Fitting a nanobody to a TfoX/Sxy family protein

The surface this nanobody covered ran along a helix near the start of its target, a TfoX/Sxy family protein from Mycobacteriales, and spread onto neighboring helices and loops. It mixed valine, leucine and alanine side chains with polar and charged ones, including a stretch rich in serine and threonine. Every structure and binding outcome here is a computed prediction, not a measurement.

The target sequence: MGYTAEQLRVLVAACEQFRDSQAPPGYRDGLALCLIDSLQSTGVTYSSVENVVARYRSYRREQCGDPNRDGVPELLATFDELDGPHGWAQKIGNNNRTSTRSGVLKSQAIQDAARVLHEAGIETAADLREAAQDEAHLAD

The starting nanobody: QVQLVESGGGLVRTGGSLRLSCAASGSTSLILAFKWYRQAPGLQREWIATIFGGKINKYASSVEGRFTGSRENEETVYLYLNNLEPEDTAVYYCEVITLGSGENYWGQGTQVTVSS

Computed backbone of the complex, before any changes:
Amino acid sequence: MGYTAEQLRVLVAACEQFRDSQAPPGYRDGLALCLIDSLQSTGVTYSSVENVVARYRSYRREQCGDPNRDGVPELLATFDELDGPHGWAQKIGNNNRTSTRSGVLKSQAIQDAARVLHEAGIETAADLREAAQDEAHLAD
Amino acid sequence: QVQLVESGGGLVRTGGSLRLSCAASGSTSLILAFKWYRQAPGLQREWIATIFGGKINKYASSVEGRFTGSRENEETVYLYLNNLEPEDTAVYYCEVITLGSGENYWGQGTQVTVSS
Repeated sequence: MGYTAEQLRVLVAACEQFRDSQAPPGYRDGLALCLIDSLQSTGVTYSSVENVVARYRSYRREQCGDPNRDGVPELLATFDELDGPHGWAQKIGNNNRTSTRSGVLKSQAIQDAARVLHEAGIETAADLREAAQDEAHLAD
Repeated sequence: QVQLVESGGGLVRTGGSLRLSCAASGSTSLILAFKWYRQAPGLQREWIATIFGGKINKYASSVEGRFTGSRENEETVYLYLNNLEPEDTAVYYCEVITLGSGENYWGQGTQVTVSS
């Protein structure tokens, strides 16, 4: 339901890894891509993450959208369209889970993280950058 | 639900190195970050590192450049302690921040002792 300030700070920091000039194309303005990449990339080869990102881009382009500018609303809509995290995992994601025995699909984690960002008022890449700048300017 | 085990501590000489591990089990939620702390006798627990699993990890100034973290998989991180000094002697603790619950989880710690 809710989230803690620490959970939000950590989630924003995870998504912020792509704000540098070395970010892949489309990640500067595509918060959805940043969120997908960040949550899919733990403990896996980079090629498997690239495949998930590529499938997300293909799916959104088939709908005449621009995945390089997708934010939280667009990402969440893809979950509704694909009948939740299981459908999303089959069409876009993969079978990777958040832990070995008791985890859920990473697609579920992506949906949950998007909901946390939505509740925090972070909808776009610009919103994420503002949130991250506030954290960077705070004293110890 | 979530159980944390820190390991890899031990006795080393000044200038030595160690690899600490934090293994989390039983989480249903995504672990967003692993945080490392240490506590020397008579002192307060000190934050030393936050490991996200991506390219960006954060370190306290007291250990930056000497300590490096890496995330092995969903449930395990390593903290590499290099160029150890007697001041690094402490019990090292891991904490996880999960996406799901608001609760934070702690392990029992692993002792690091650096001799002159």

All three of the nanobody's binding loops took part. L32 in CDR1, F52 in CDR2 and I97 in CDR3 gathered around target V10, while framework residue E74 formed a salt bridge with target K106. Each variant below carried mutations in the nanobody and was compared with the working design, the best one up to that point.

G26N with L32R, both in CDR1, was predicted to weaken binding sharply. The backbone of G26 had hydrogen-bonded to target S102, and L32 had rested against target V10. The variant had no reliable modeled position on the target, so its contacts are unknown, but a long, charged arginine seems a poor partner for valine.

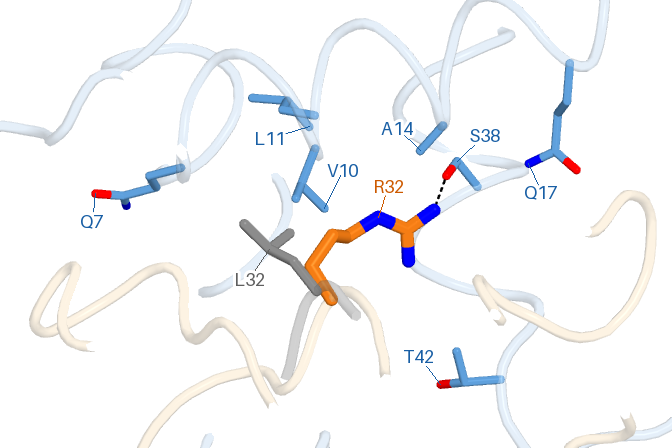
L32R near target V10, L11 and A14, with the old side chain in gray, the new one in orange and target residues in blue. The close-ups each come from a single predicted structure, whose polar contacts are dashed; some don't hold up in repeat predictions, and the text doesn't count them.

With L30G and K35Q in CDR1, predicted binding dropped. L30 had nestled against target L39, T98 and A109, whereas glycine only grazed target T98 and V104. K35 traded its salt bridge with target E6 for glutamine's hydrogen bonds to target E6 and R9. Either the lost packing or the lost charge pair could have been responsible.

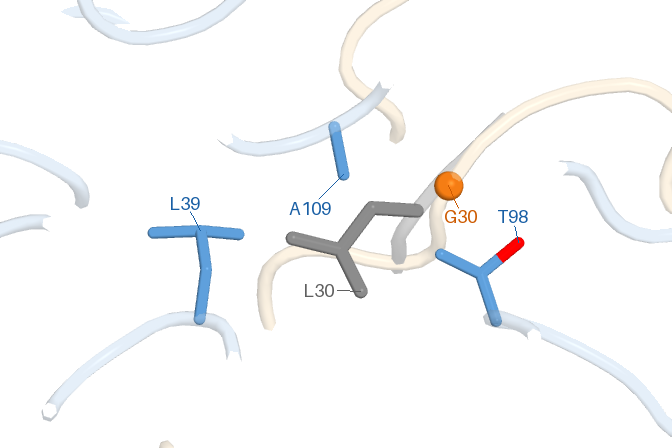
L30G beside target L39, T98 and A109.

The variant carrying G26L in CDR1 and G100T in CDR3 was expected to bind about as well as the working design. L26 gave up the backbone hydrogen bond to target S102, and T100 merely brushed target M1, G2, Q7 and D112. Both positions apparently had room for a side chain, but with no clear gain, neither mutation was kept.

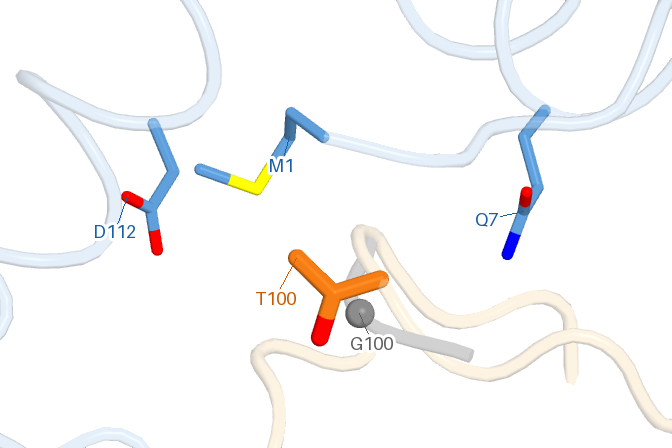
G100T with target M1, Q7 and D112.

I97Y with G100A, both in CDR3, greatly weakened computed binding. I97 had lain against target E6, Q7 and V10, while G100 had hardly reached target Q7. No dependable complex emerged. Since position 100 had accepted threonine, the likelier trouble was a tyrosine ring too large for the space against the helix.

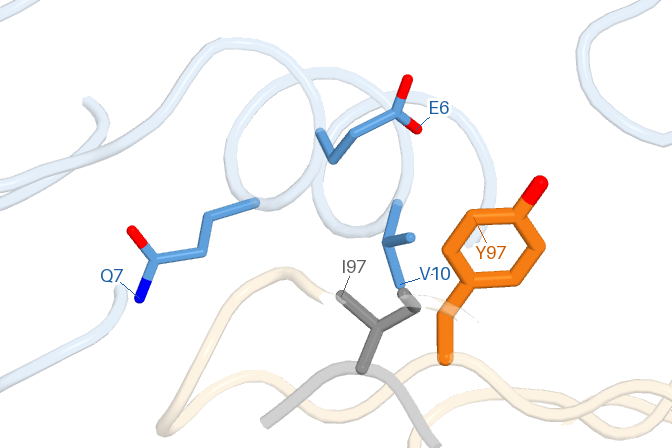
I97Y alongside target E6, Q7 and V10.

Given F52E in CDR2 and S101F in CDR3, modeled binding fell. The F52 ring had covered target V10 and A13, but glutamate made only glancing contact with target R9 and V10. F101 also lost the backbone hydrogen bond that serine had made to target Q7. Replacing a ring with a charge over a nonpolar patch was plausibly part of the cost.

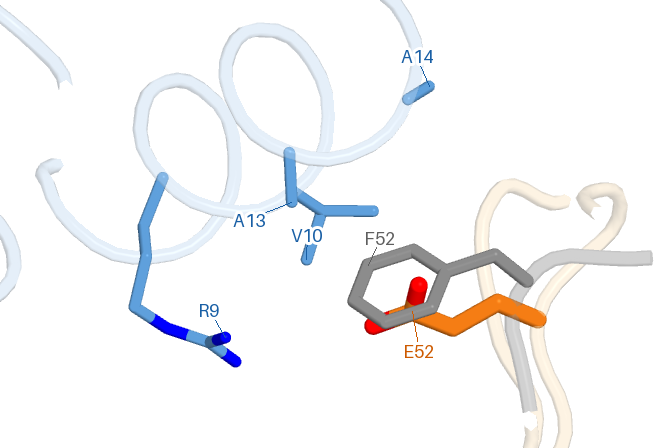
F52E near target R9, V10, A13 and A14.

For the CDR3 variant with L99G and S101H, predicted binding was weaker than the working design's. L99 had pressed against target A109, D112 and A113, and both original residues had made backbone hydrogen bonds to target Q7. Their replacements scarcely touched that glutamine, and glycine had no side chain to cover the two alanines.

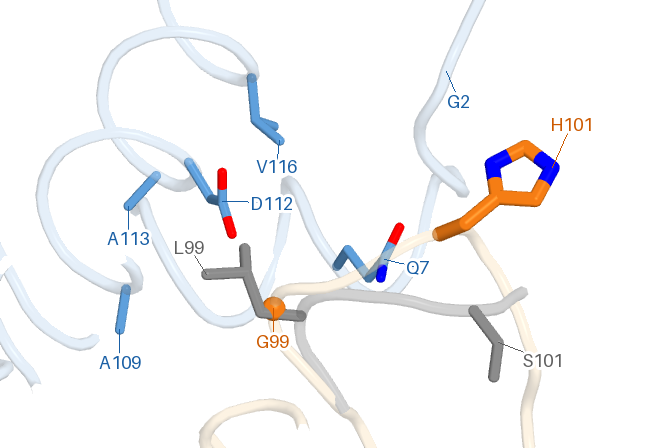
L99G and S101H with target Q7, A109, D112 and A113.

L32N with F52Y was predicted to weaken binding severely. Both original side chains had met target V10, and the variant could not be placed with confidence. Each mutation brought a polar group toward that nonpolar spot, where it may have had to shed water without finding a hydrogen-bond partner.

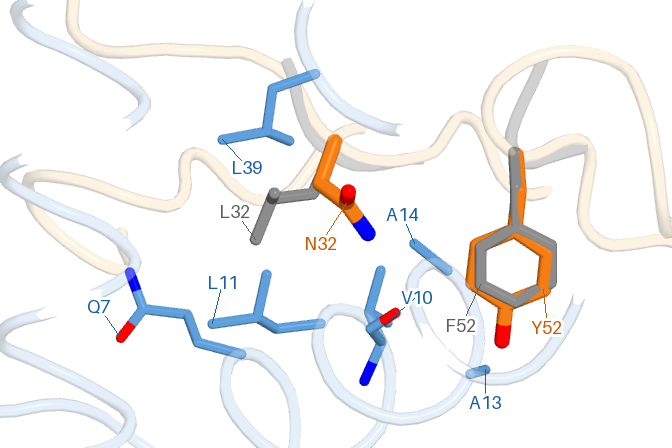
F52Y and L32N, laid onto the earlier design's pose, near target V10, L11, A13 and A14.

With K55F in CDR2 and L99E in CDR3, expected binding dropped steeply. K55 had made a backbone hydrogen bond to target Q17, and L99 had sat against target A109, D112 and A113. The new arrangement was too uncertain to read, though a glutamate at 99 would probably be repelled by target D112.

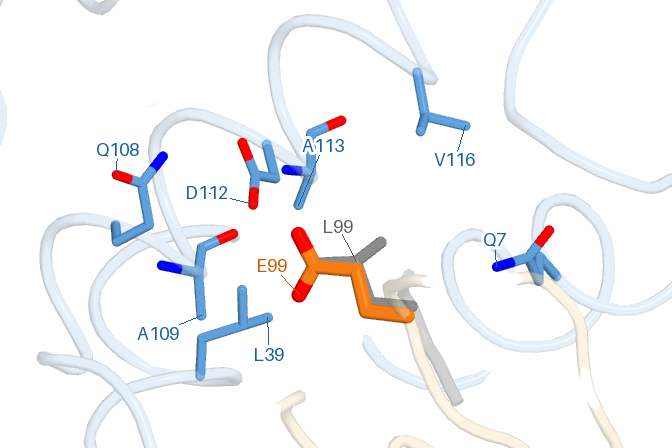
L99E among target Q7, A109, D112 and A113.

The CDR1 variant with T28I and L32S had far weaker modeled binding than the working design. T28 had touched target S102 and made a backbone hydrogen bond to target T98. No trustworthy structure showed what replaced those contacts, but a small, polar serine at 32 was unlikely to cover target V10 as leucine had.

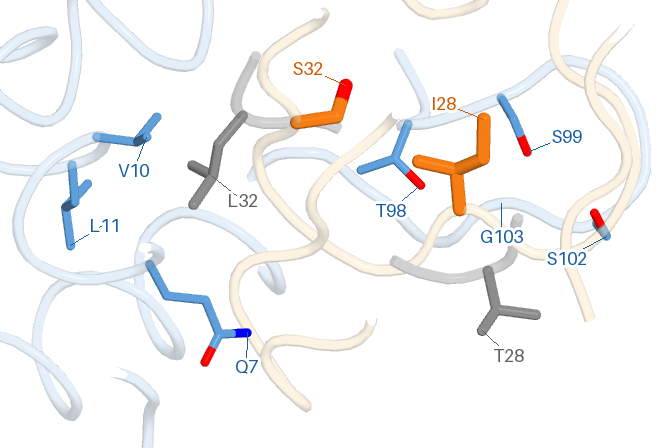
T28I and L32S, laid onto the earlier design's pose, with target V10, L11, T98 and S102.

T28Y with L32D also weakened predicted binding by a wide margin, again without a convincing fit to the target. Tyrosine may have crowded the target loop around T98 and S102, and aspartate would have put a charge beside target V10. The repeated losses suggested that binder position 32 was sensitive, although it had never changed alone. The starting nanobody remained the working design.

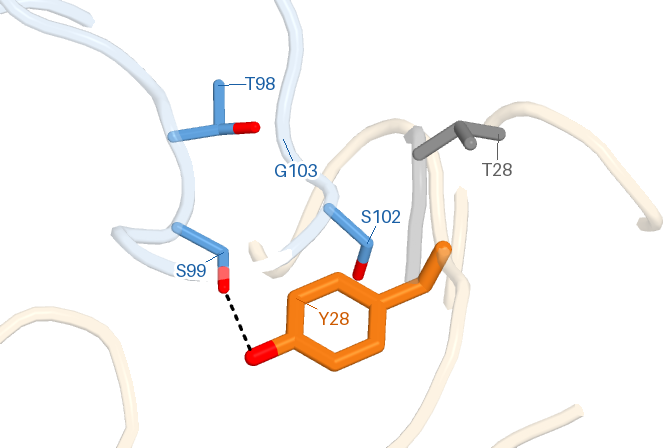
T28Y next to target T98, S99, S102 and G103.

Given T98Y and G102D in CDR3, predicted binding rose. Binder Y98 kept the backbone hydrogen bond to target Q7, and D102, like the glycine before it, only skimmed target T4 and Q7. Elsewhere, binder K55 gained contact with target F18, and binder L99 lost its backbone hydrogen bond to target Q7. These shifts did not clearly explain the gain. Both mutations entered the working design.

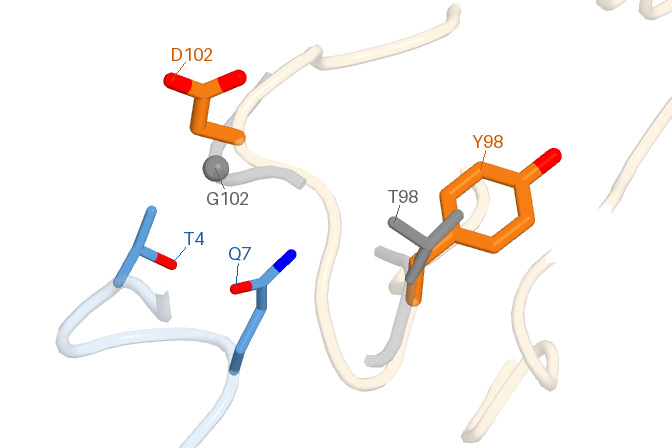
T98Y and G102D with target T4 and Q7.

The variant with K55I and Y98D was computed to bind more weakly than this new working design. By now K55 lay against target F18 and Y46 and formed a salt bridge with target D37, all of which isoleucine gave up for a faint contact with target Q17. D98 retained the backbone hydrogen bond to target Q7. Losing the lysine's reach and charge was a plausible cause, though removing the tyrosine may also have mattered.

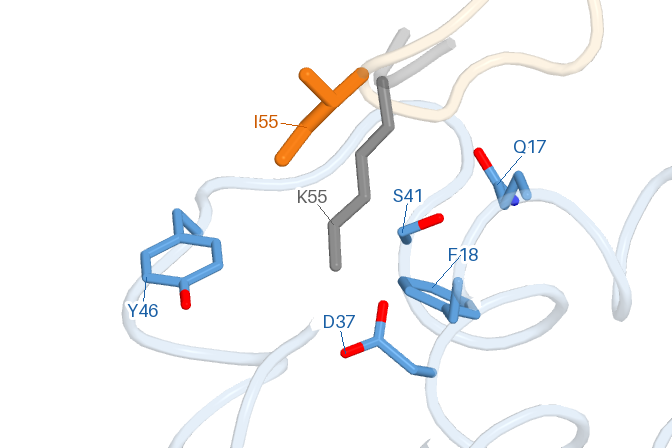
K55I near target Q17, F18, D37 and Y46.

F52S with L99V weakened modeled binding. F52 had spanned target V10, A13 and A14, and serine found no lasting contact. V99 held on to target A109, D112 and A113, and added contact with target L11 and a backbone hydrogen bond to target Q7. That made the missing ring the likelier cause, and neither mutation was kept.

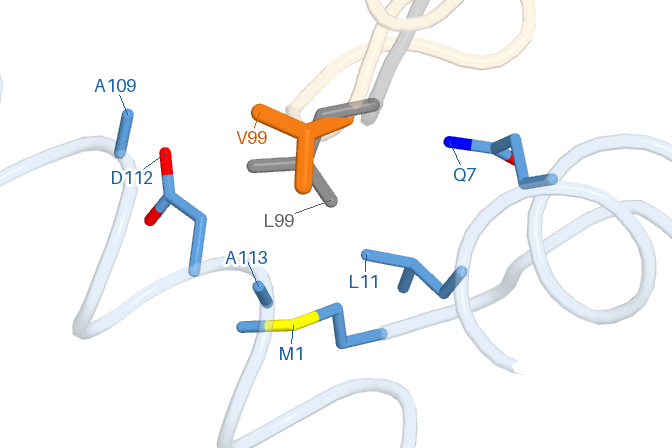
L99V with target Q7, L11, A109, D112 and A113.

With T28V in CDR1 and S101G in CDR3, expected binding increased. Both positions kept their backbone hydrogen bonds, to target T98 and Q7 respectively, and binder G100 gained one to target Q7. Valine is close to threonine in shape, and glycine may have let CDR3 settle more easily against the helix. The pair was carried forward.

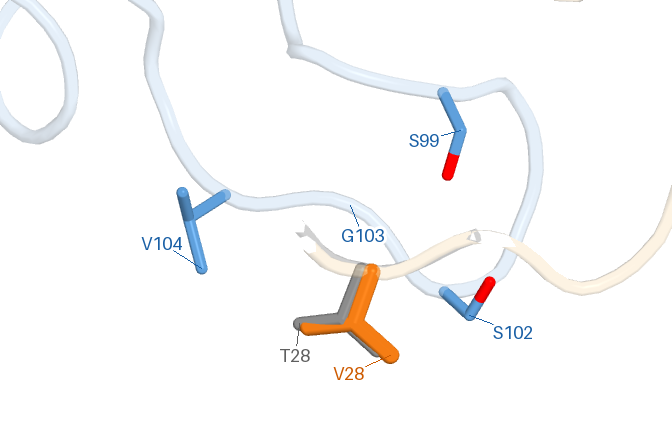
T28V beside target S99, S102, G103 and V104.

For the variant with G54A in CDR2 and E95Q in CDR3, predicted binding was stronger than the working design's. E95 had held a negative charge close to target E6, and neutral glutamine, which only brushed that residue, presumably eased the repulsion. G54 had lightly touched target Q17 and S41, while alanine made no consistent contact. CDR3 also changed its grip: hydrogen bonds to target Q7 now came from binder D102 and N104 in place of G100 and G101, and binder L99 reached target M1. Both mutations joined the working design, with their separate contributions unknown.

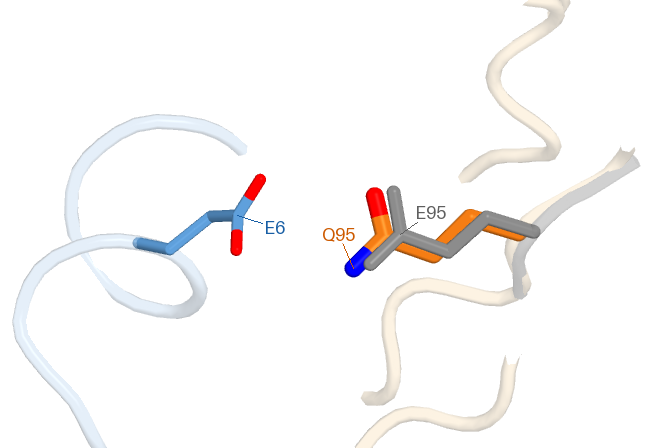
E95Q and target E6.

L32F in CDR1 with I56H in CDR2 was predicted to weaken binding greatly. F32 extended leucine's contacts with target V10 and L11 to target A14 and L39. H56 stayed against target Q17, added a hydrogen bond to it and reached target F18. Meanwhile, binder V28 lost its packing against target S102, and binder L99 came away from target M1 and D112. The larger residues may have nudged the other contacts out of place, but the contacts alone did not account for so large a loss.

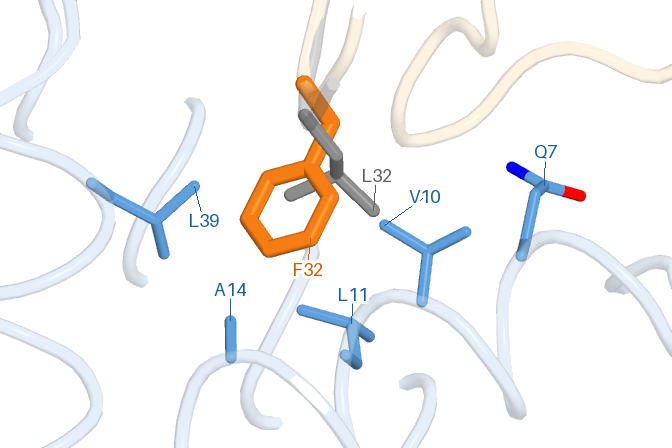
L32F among target V10, L11, A14 and L39.

Given L99Y and G100D in CDR3, computed binding plunged. L99 had fitted among target M1, L11, A109, D112 and A113, with G100 lightly touching the target's first few residues. The variant yielded no credible bound structure. Tyrosine may have been too bulky for the leucine's site, and aspartate may have brought its charge too near target D112.

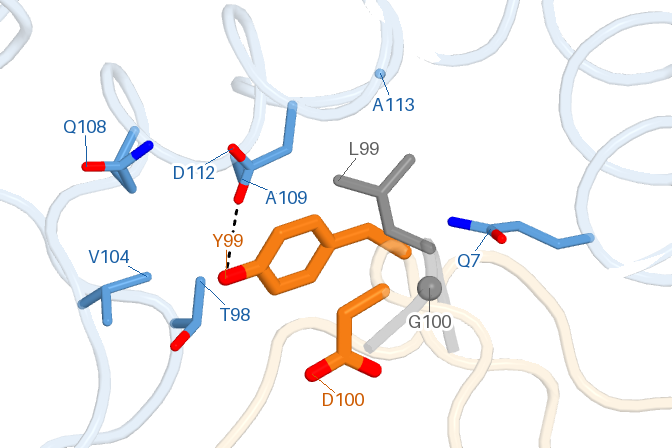
L99Y and G100D with target Q7, A109, D112 and A113.

The best design overall was therefore the one carrying T28V, G54A, E95Q, T98Y, S101G and G102D. Its predicted binding was far stronger than the starting nanobody's, and its interface was modeled with confidence.

The final sequence: QVQLVESGGGLVRTGGSLRLSCAASGSVSLILAFKWYRQAPGLQREWIATIFGAKINKYASSVEGRFTGSRENEETVYLYLNNLEPEDTAVYYCQVIYLGGDENYWGQGTQVTVSS

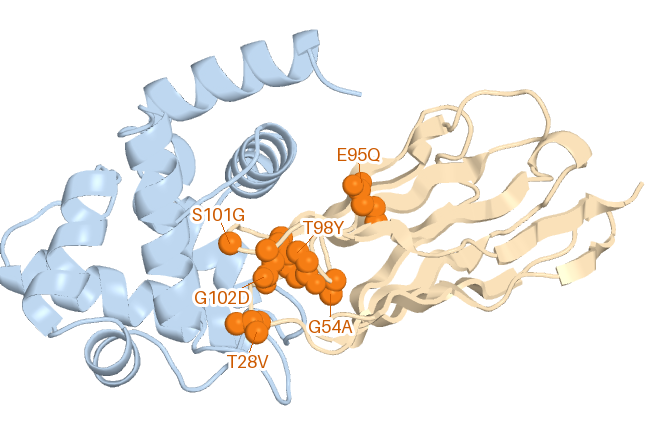
The whole final complex, with the target in pale blue, the nanobody in pale orange and the side chains that differ from the start as orange spheres.

Against this target, the predictions favored preserving a closely fitted nonpolar core. Binder L32, F52 and I97 surrounded target V10, while binder L30 and L99 covered the patch around target A109. That meant leucine at 30 and 32, phenylalanine at 52, and medium-sized aliphatic side chains at 97 and 99. Around the core, the best design kept binder K35 paired with target E6, binder K55 against target Y46 and binder I56 against target Q17. Binder framework residues R71, E74 and E75 also made contact but were never varied.

The predicted gains came from outside that core, in designs with a compact valine at binder position 28, alanine at 54, a neutral residue at 95 near target E6, and a CDR3 with Y98, G101 and D102 that still hydrogen-bonded to target Q7. Because mutations came in pairs, each single-position preference is an inference. Taken together, the predictions argued against shrinking core side chains to glycine or serine, making them polar or charged, replacing the aliphatic ones with aromatic rings, or placing acidic residues next to target E6 or D112.